# Tuning a nanobody against an AsnC-family regulator

The starting design is a nanobody that sits against both helix and strand surfaces of its target, an AsnC-family transcriptional regulator from Pseudomonadota.

Target sequence: MTFIVMVELERERIDQLDAFRRIVRKEVQVQQCYYVTGEADFTLICTARNMADFEALTQRLFFENANVRRFRTSVVMDRAKVGLSVSTEEE

Starting nanobody: QVQLQESGGGLVQAGGSLRLSCAASGNTSSIIYTGWYRQAPGKEREFVAGILYSTPYYADSVKGRFTISRDNAKNTVYLQMNSLKPEDTAVYYCAAVTNLDHLFYWGQGTQVTVSS

Modelled complex:
């Protein structure tokens, strides 16, 4: 199963952003992590075997992290297109 | 909205016990998580124990000494702290998360002091 998770932190100093990145980098179930603009600080792409396995992941990432203010989860129903390439050709 | 009030902190000798209470009010039926965190002077706030849905979780440093439990009739979560050590000295905070907004709601904290 694939999940998109938007994460808001309570404190956003550079050292605390780096601390969150370190937690995420240790988690094999976090496939992607983006520092983003808007209401959330980070957007994660996570994988889990089932809902119970995802709930355990949220415990390790968010509930055991005292600097998380809020997170919002979307279950991916279909991976219609996946890619990150940017064209380098002149438009 | 959820409001949390911690109680039960105090001064205790090493080896002693305390029970902390986190009483919830407001939209308590939406709570999916209640947890305890602590902050010692000059340190970051750290996770101690929590209940996510019906499953308890513990930090390694407190496992086997602390027990988290819930009384749904009183909308209260307890932290039973046994075999207390001076290293357990901190301000203890209760936090809750709802299924409506997944926002962390925090209490004001209660001081726990363990003397040697």
């Amino acid at each position: 199963m694939t999940f998109i998770v938007m994460v808001e932190l309570e404190r956003e100093r550079i050292d605390q952003l780096d601390a969150f990145r370190r937690i995420v980098r240790k988690e094999v179930q976090v496939q992607q992590c983006y520092y983003v603009t808007g209401e959330a600080d980070f957007t994660l792409i996570c994988t889990a075997r089932n809902m119970a396995d995802f709930e355990a992941l949220t415990q390790r990432l968010f509930f055991e992290n005292a600097n998380v203010r809020r997170f919002r989860t979307s279950v991916v129903m279909d991976r219609a297109k996946v890619g990150l390439s940017v064209s380098t050709e002149e438009e | 909205q959820v409001q949390l009030q911690e109680s039960g902190g105090g001064l205790v000798q090493a080896g002693g016990s305390l029970r902390l209470s986190c009483a919830a009010s407001g939209n308590t039926s939406s709570i999916i998580y209640t947890g305890w965190y602590r902050q010692a002077p000059g340190k970051e706030r750290e996770f101690v124990a929590g209940i996510l849905y019906s499953t308890p979780y513990y930090a390694d440093s407190v496992k086997g000494r602390f027990t988290i439990s819930r009384d749904n009739a009183k909308n209260t979560v307890y932290l039973q702290m046994n075999s207390l050590k001076p290293e357990d000295t901190a301000v203890y905070y209760c936090a809750a998360v709802t299924n409506l907004d997944h926002l962390f709601y925090w209490g004001q904290g209660t001081q726990v002091t363990v003397s040697s």

Numbering runs sequentially along each chain, with no antibody scheme. The nanobody's Tyr33, Tyr37, Leu52, Val97 and Phe104 gather around the target's Phe63. CDR2 lies against the helix carrying Glu55 and Gln59, while CDR3 forms backbone hydrogen bonds with the target strand at Arg69 and Phe71.

However plausible they look, all structures and binding effects here are computed, not measured. Each trial changes the template, meaning the best design so far, and is compared with it.

## 1. L103E

Does L103E cost us any predicted binding? No, binding holds about level. In CDR3, Leu103 rests against the target's Arg69 and Arg70. Glutamate keeps only the Arg70 contact and, despite its opposite charge, forms no salt bridge. The template keeps leucine.

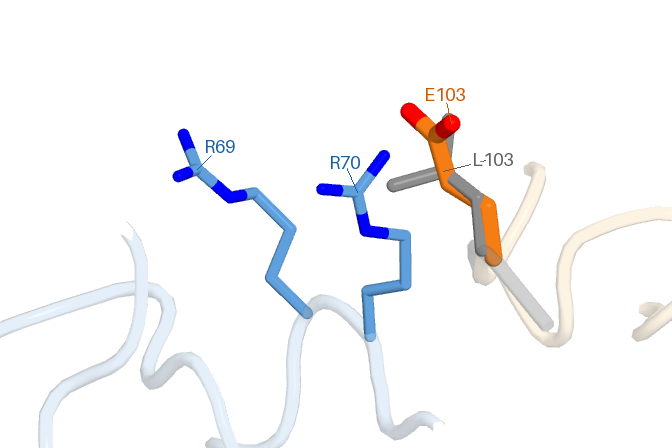
L103E beside Arg69 and Arg70, with the old side chain gray, the new one orange and target residues blue. Only one of the repeated predictions is pictured each time, with dashes for its possible hydrogen bonds; the text counts only contacts that most of the models share.

## 2. Y33K

Is Y33K predicted to bind more strongly, more weakly or about the same? Far more weakly. Tyr33 in CDR1 packs against the target's Phe63, whereas lysine cannot be placed with confidence. A flexible, charged chain is probably a poor partner for that nonpolar ring. Tyrosine stays.

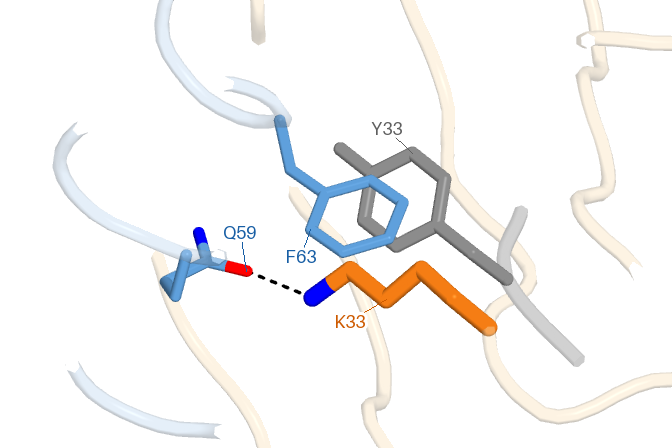
Y33K near the target's Gln59 and Phe63.

## 3. Y57F

Before Y57F goes on the order sheet, should we expect it to hurt binding? No, it is predicted to help. Tyr57 in CDR2 touches only the target's Gln59, while phenylalanine also reaches Phe63 and Glu64. Shedding the hydroxyl may let the ring settle closer to the helix. Phe57 joins the template.

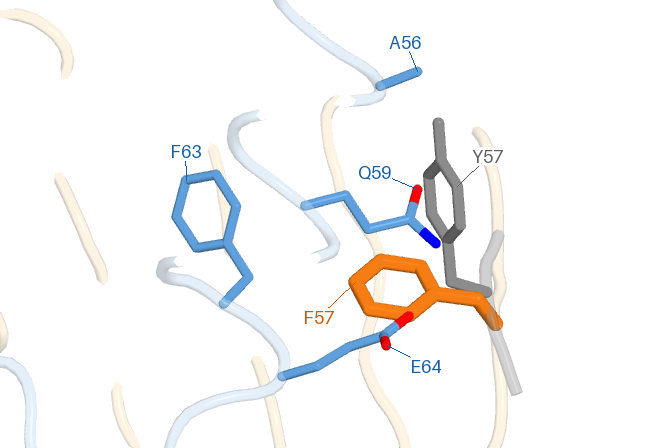
Y57F with the target's Ala56, Gln59, Phe63 and Glu64.

## 4. F57P

Does F57P weaken binding in the model? Yes, it does. Proline keeps the contact with the target's Gln59 but loses Phe63 and Glu64. Its small ring probably cannot span the same surface, so Phe57 remains.

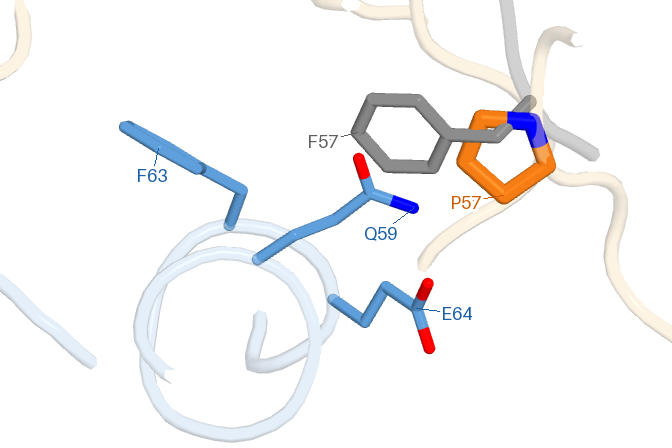
F57P against the target's Gln59, Phe63 and Glu64.

## 5. F104L

Is there a predicted cost to F104L? Yes, a large one. Phe104 in CDR3 nestles among the target's Phe63, Val68, Arg69 and Phe71. Leucine retains the backbone hydrogen bond to Arg69 but none of that packing. Being hydrophobic is apparently not enough here, and the template keeps phenylalanine.

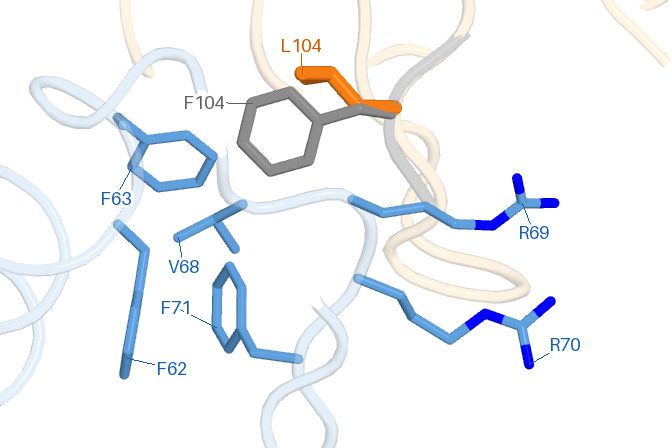
F104L amid the target's Phe62, Phe63, Val68 and Arg69 to Phe71.

## 6. Y33G + F104W

Where does Y33G + F104W belong: stronger, weaker or unchanged? Predicted binding is about unchanged. Glycine at 33 only grazes the target's Phe63. Tryptophan at 104 keeps the backbone bond and the packing on Phe63, Val68 and Phe71, and trades packing on Arg69 for Phe62 and Arg70.

The binder's Leu52 also gains contact with the target's Gln59, and His102 adds a hydrogen bond to the Phe71 backbone. The larger ring may offset the lost tyrosine, but the pair does not separate their effects. Neither change is kept.

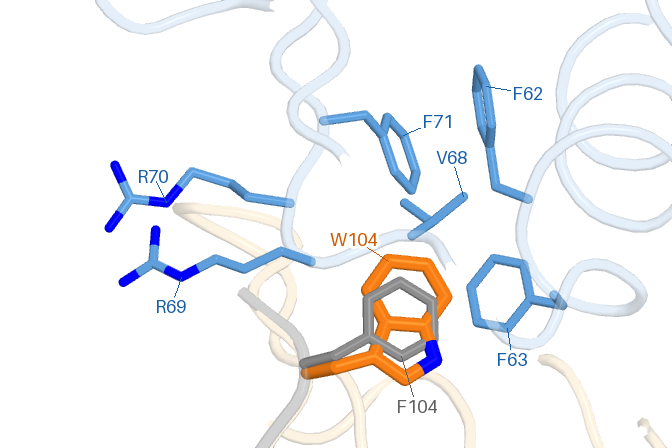
F104W among the target's Phe62, Phe63, Val68 and Arg69 to Phe71.

## 7. Y53F

If we ordered Y53F, would we expect binding to suffer? No, it is essentially neutral in the model. Tyr53 in CDR2 just brushes the target's Glu55, and phenylalanine makes no lasting contact. There seems to be little to lose, and the template stands.

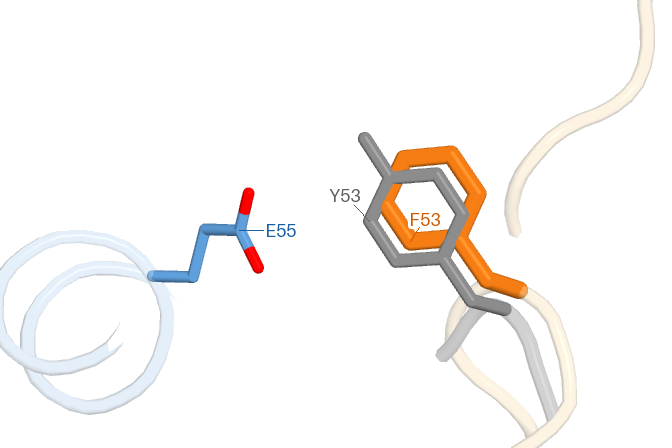
Y53F near the target's Glu55.

## 8. Y33I + L103Q

Does Y33I + L103Q weaken predicted binding? Yes. Isoleucine at 33 touches the target's Gln59 as well as Phe63, while glutamine at 103 loses Arg69 and scarcely reaches Arg70.

Other binder residues shift too. Tyr37 and Phe47 gain packing on Phe63, Leu52 moves from Phe63 to Glu55, Arg45 leaves Ala66, and Glu44 escapes the like charge of Asp15. The loss cannot be assigned to either change alone, and both are dropped.

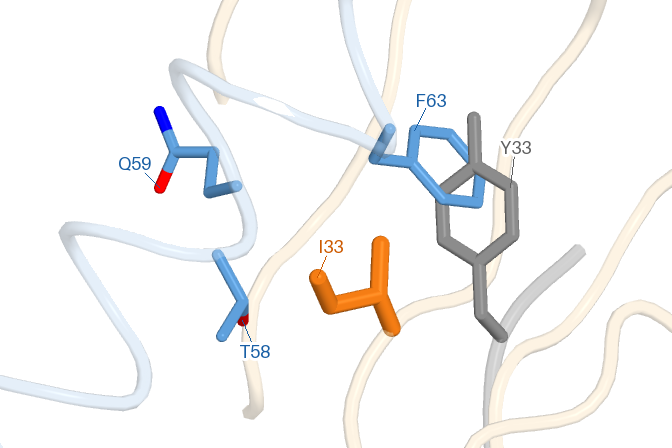
Y33I with the target's Thr58, Gln59 and Phe63.

## 9. H102Y

Does H102Y give up any binding? No, it is predicted to gain some. At this CDR3 position, histidine and tyrosine both pack on the target's Phe71 and hydrogen-bond to it backbone to backbone. The contacts do not explain the gain, though a larger ring might cover Phe71 better. Tyr102 enters the template.

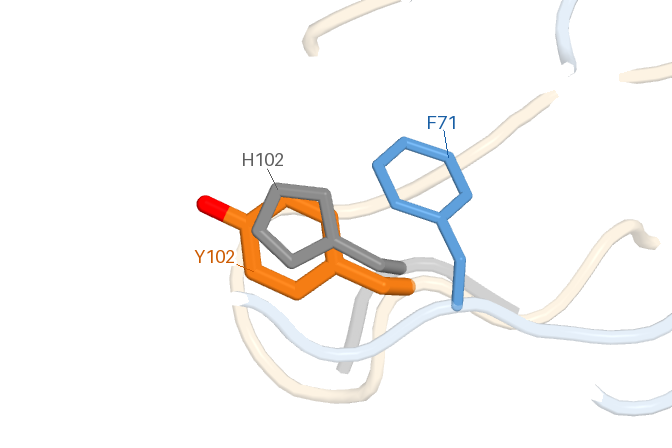
H102Y beside the target's Phe71.

## 10. Y53N + L100E

How would you sort Y53N + L100E: stronger binder, weaker binder or no change? Stronger, by prediction. Asparagine at 53 turns a glancing contact with the target's Glu55 into a hydrogen bond, a natural role for an amide beside a carboxylate. Position 100 in CDR3 has no stable target contact as leucine or glutamate.

The binder also gains a salt bridge from Glu44 to Arg11 and packing from Leu52 on Glu55. The new hydrogen bond is a plausible contributor, but neither change is tested alone. Both go into the template.

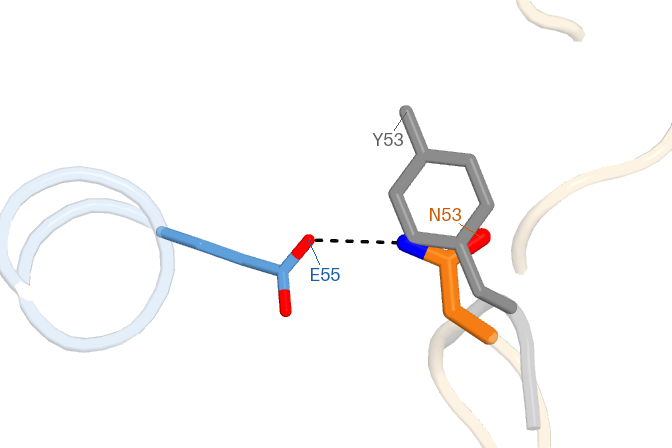
Y53N next to the target's Glu55.

## 11. Y33L

Before ordering Y33L, should we expect any harm to binding? Yes, predicted binding suffers badly. Leucine still packs on the target's Phe63, although the binder's Leu52 loses Glu55. Those contacts hardly account for so large a drop; tyrosine's flat shape may matter. Tyr33 stays.

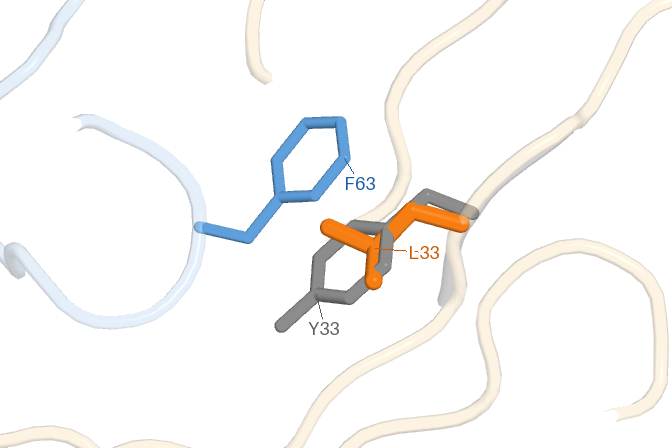
Y33L against the target's Phe63.

## 12. Y33W

Does Y33W weaken modelled binding? Yes, severely. Tryptophan keeps the contact with the target's Phe63, and the binder's Leu52 gains Gln59. However, Asn53 loses its hydrogen bond to Glu55, and Phe57 comes off Phe63 and Glu64. The bulkier ring seems to displace CDR2, so the template keeps tyrosine.

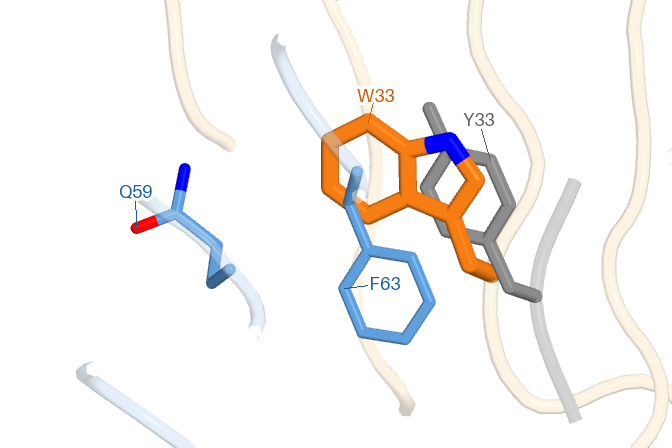
Y33W with the target's Gln59 and Phe63.

## 13. F57Y

Does F57Y cost us anything? Yes, predicted binding falls. With the hydroxyl restored, the ring again touches only the target's Gln59, giving up Phe63 and Glu64. This mirrors trial 3 in a newer template, and Phe57 is retained.

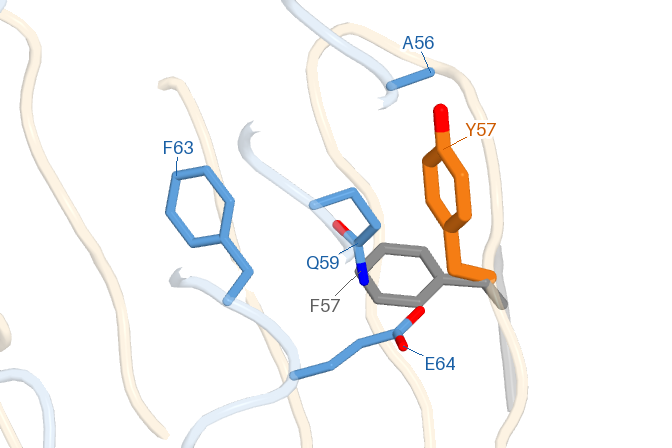
F57Y beside the target's Ala56, Gln59, Phe63 and Glu64.

## 14. Y102H

Which bin takes Y102H: stronger, weaker or unchanged? Weaker, in the model. Histidine preserves both the backbone bond and the packing with the target's Phe71, so the contacts again offer no explanation. The result agrees with trial 9, and Tyr102 stays.

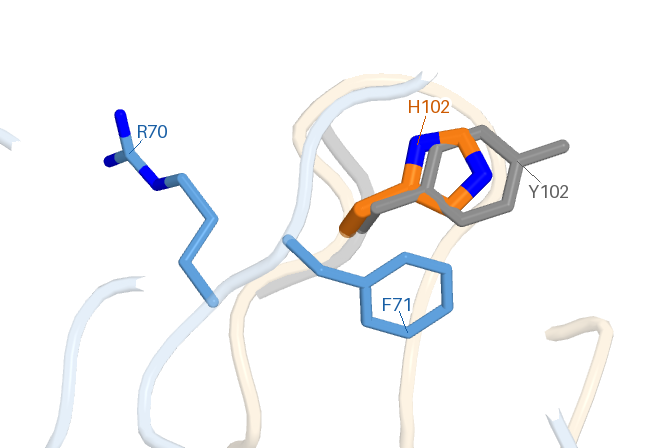
Y102H near the target's Arg70 and Phe71.

## 15. F104I

Would putting F104I on the order sheet hurt binding? Yes, the predicted loss is large. Isoleucine holds the backbone bond and packs on the target's Val68 and Arg69, but misses Phe63 and Phe71. As with leucine, losing those aromatic partners is the likely cause. Phe104 remains.

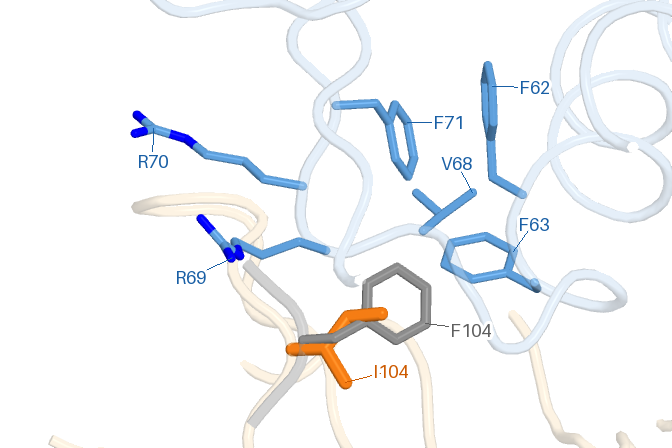
F104I amid the target's Phe62, Phe63, Val68 and Arg69 to Phe71.

## 16. Y33W + F104S

Does Y33W + F104S weaken binding? Yes, the model has it far weaker. Tryptophan at 33 touches the target's Gln59 and Phe63. Serine at 104 stays against Arg69 and adds hydrogen bonds to the Val68 and Arg69 backbone, but loses packing on Phe63, Val68 and Phe71.

Elsewhere, the binder's Ile32 gains Phe63, and Trp106 gains Glu10 and Ala66, while Asn53 and Phe57 lose the same contacts as in trial 12. Y33W alone already causes a large drop, so serine's share is unclear. Neither change is kept.

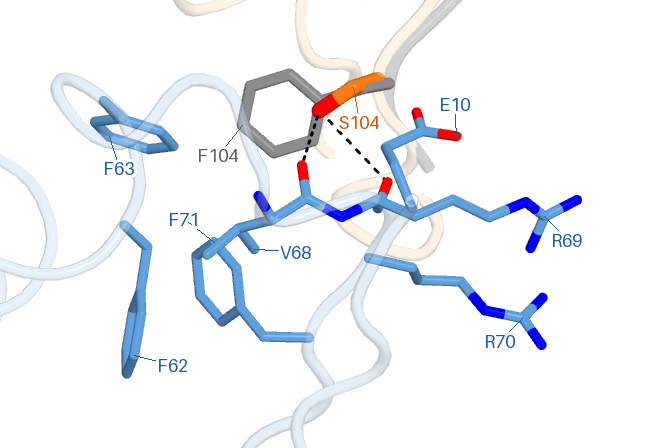
F104S with the target's Glu10, Phe62, Phe63, Val68 and Arg69 to Phe71.

## What the target wants

The best design comes from trial 10 and carries Y53N + Y57F + L100E + H102Y. It is predicted to bind far better than the start, with a confidently modelled interface.

Final nanobody: QVQLQESGGGLVQAGGSLRLSCAASGNTSSIIYTGWYRQAPGKEREFVAGILNSTPFYADSVKGRFTISRDNAKNTVYLQMNSLKPEDTAVYYCAAVTNEDYLFYWGQGTQVTVSS

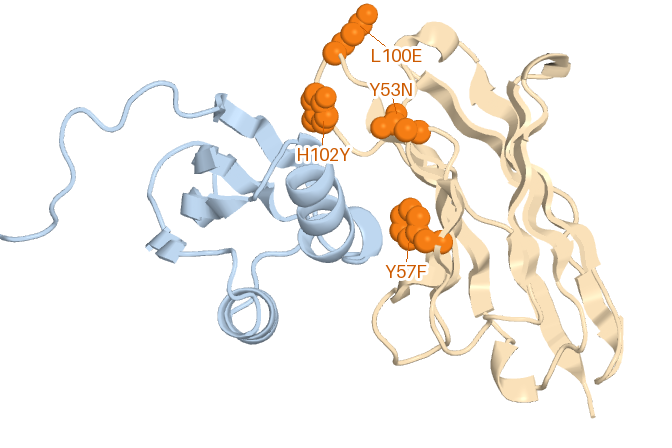
The final complex, with the target pale blue, the binder pale orange and side chains that differ from the start as orange spheres.

The predictions favor aromatic packing around the target's Phe63 and Phe71, alongside CDR3's backbone pairing with the strand. Binder position 104 wants a ring that reaches both. Position 33 does best with tyrosine, and its removal is tolerated only in the glycine variant paired with Trp104. Position 57 prefers phenylalanine, and 102 prefers tyrosine to histidine.

Toward the edge, the predictions favor Asn53 facing the target's Glu55, though only as tested with Glu100. The binder's framework adds support, with Tyr37 bonding to the Phe63 backbone and Glu44 forming salt bridges with Arg11 and Arg13. Position 103 accepts leucine or glutamate.

The changes to avoid, by these predictions, are leucine or isoleucine at 104, lysine, leucine or tryptophan at 33, and proline or tyrosine at 57.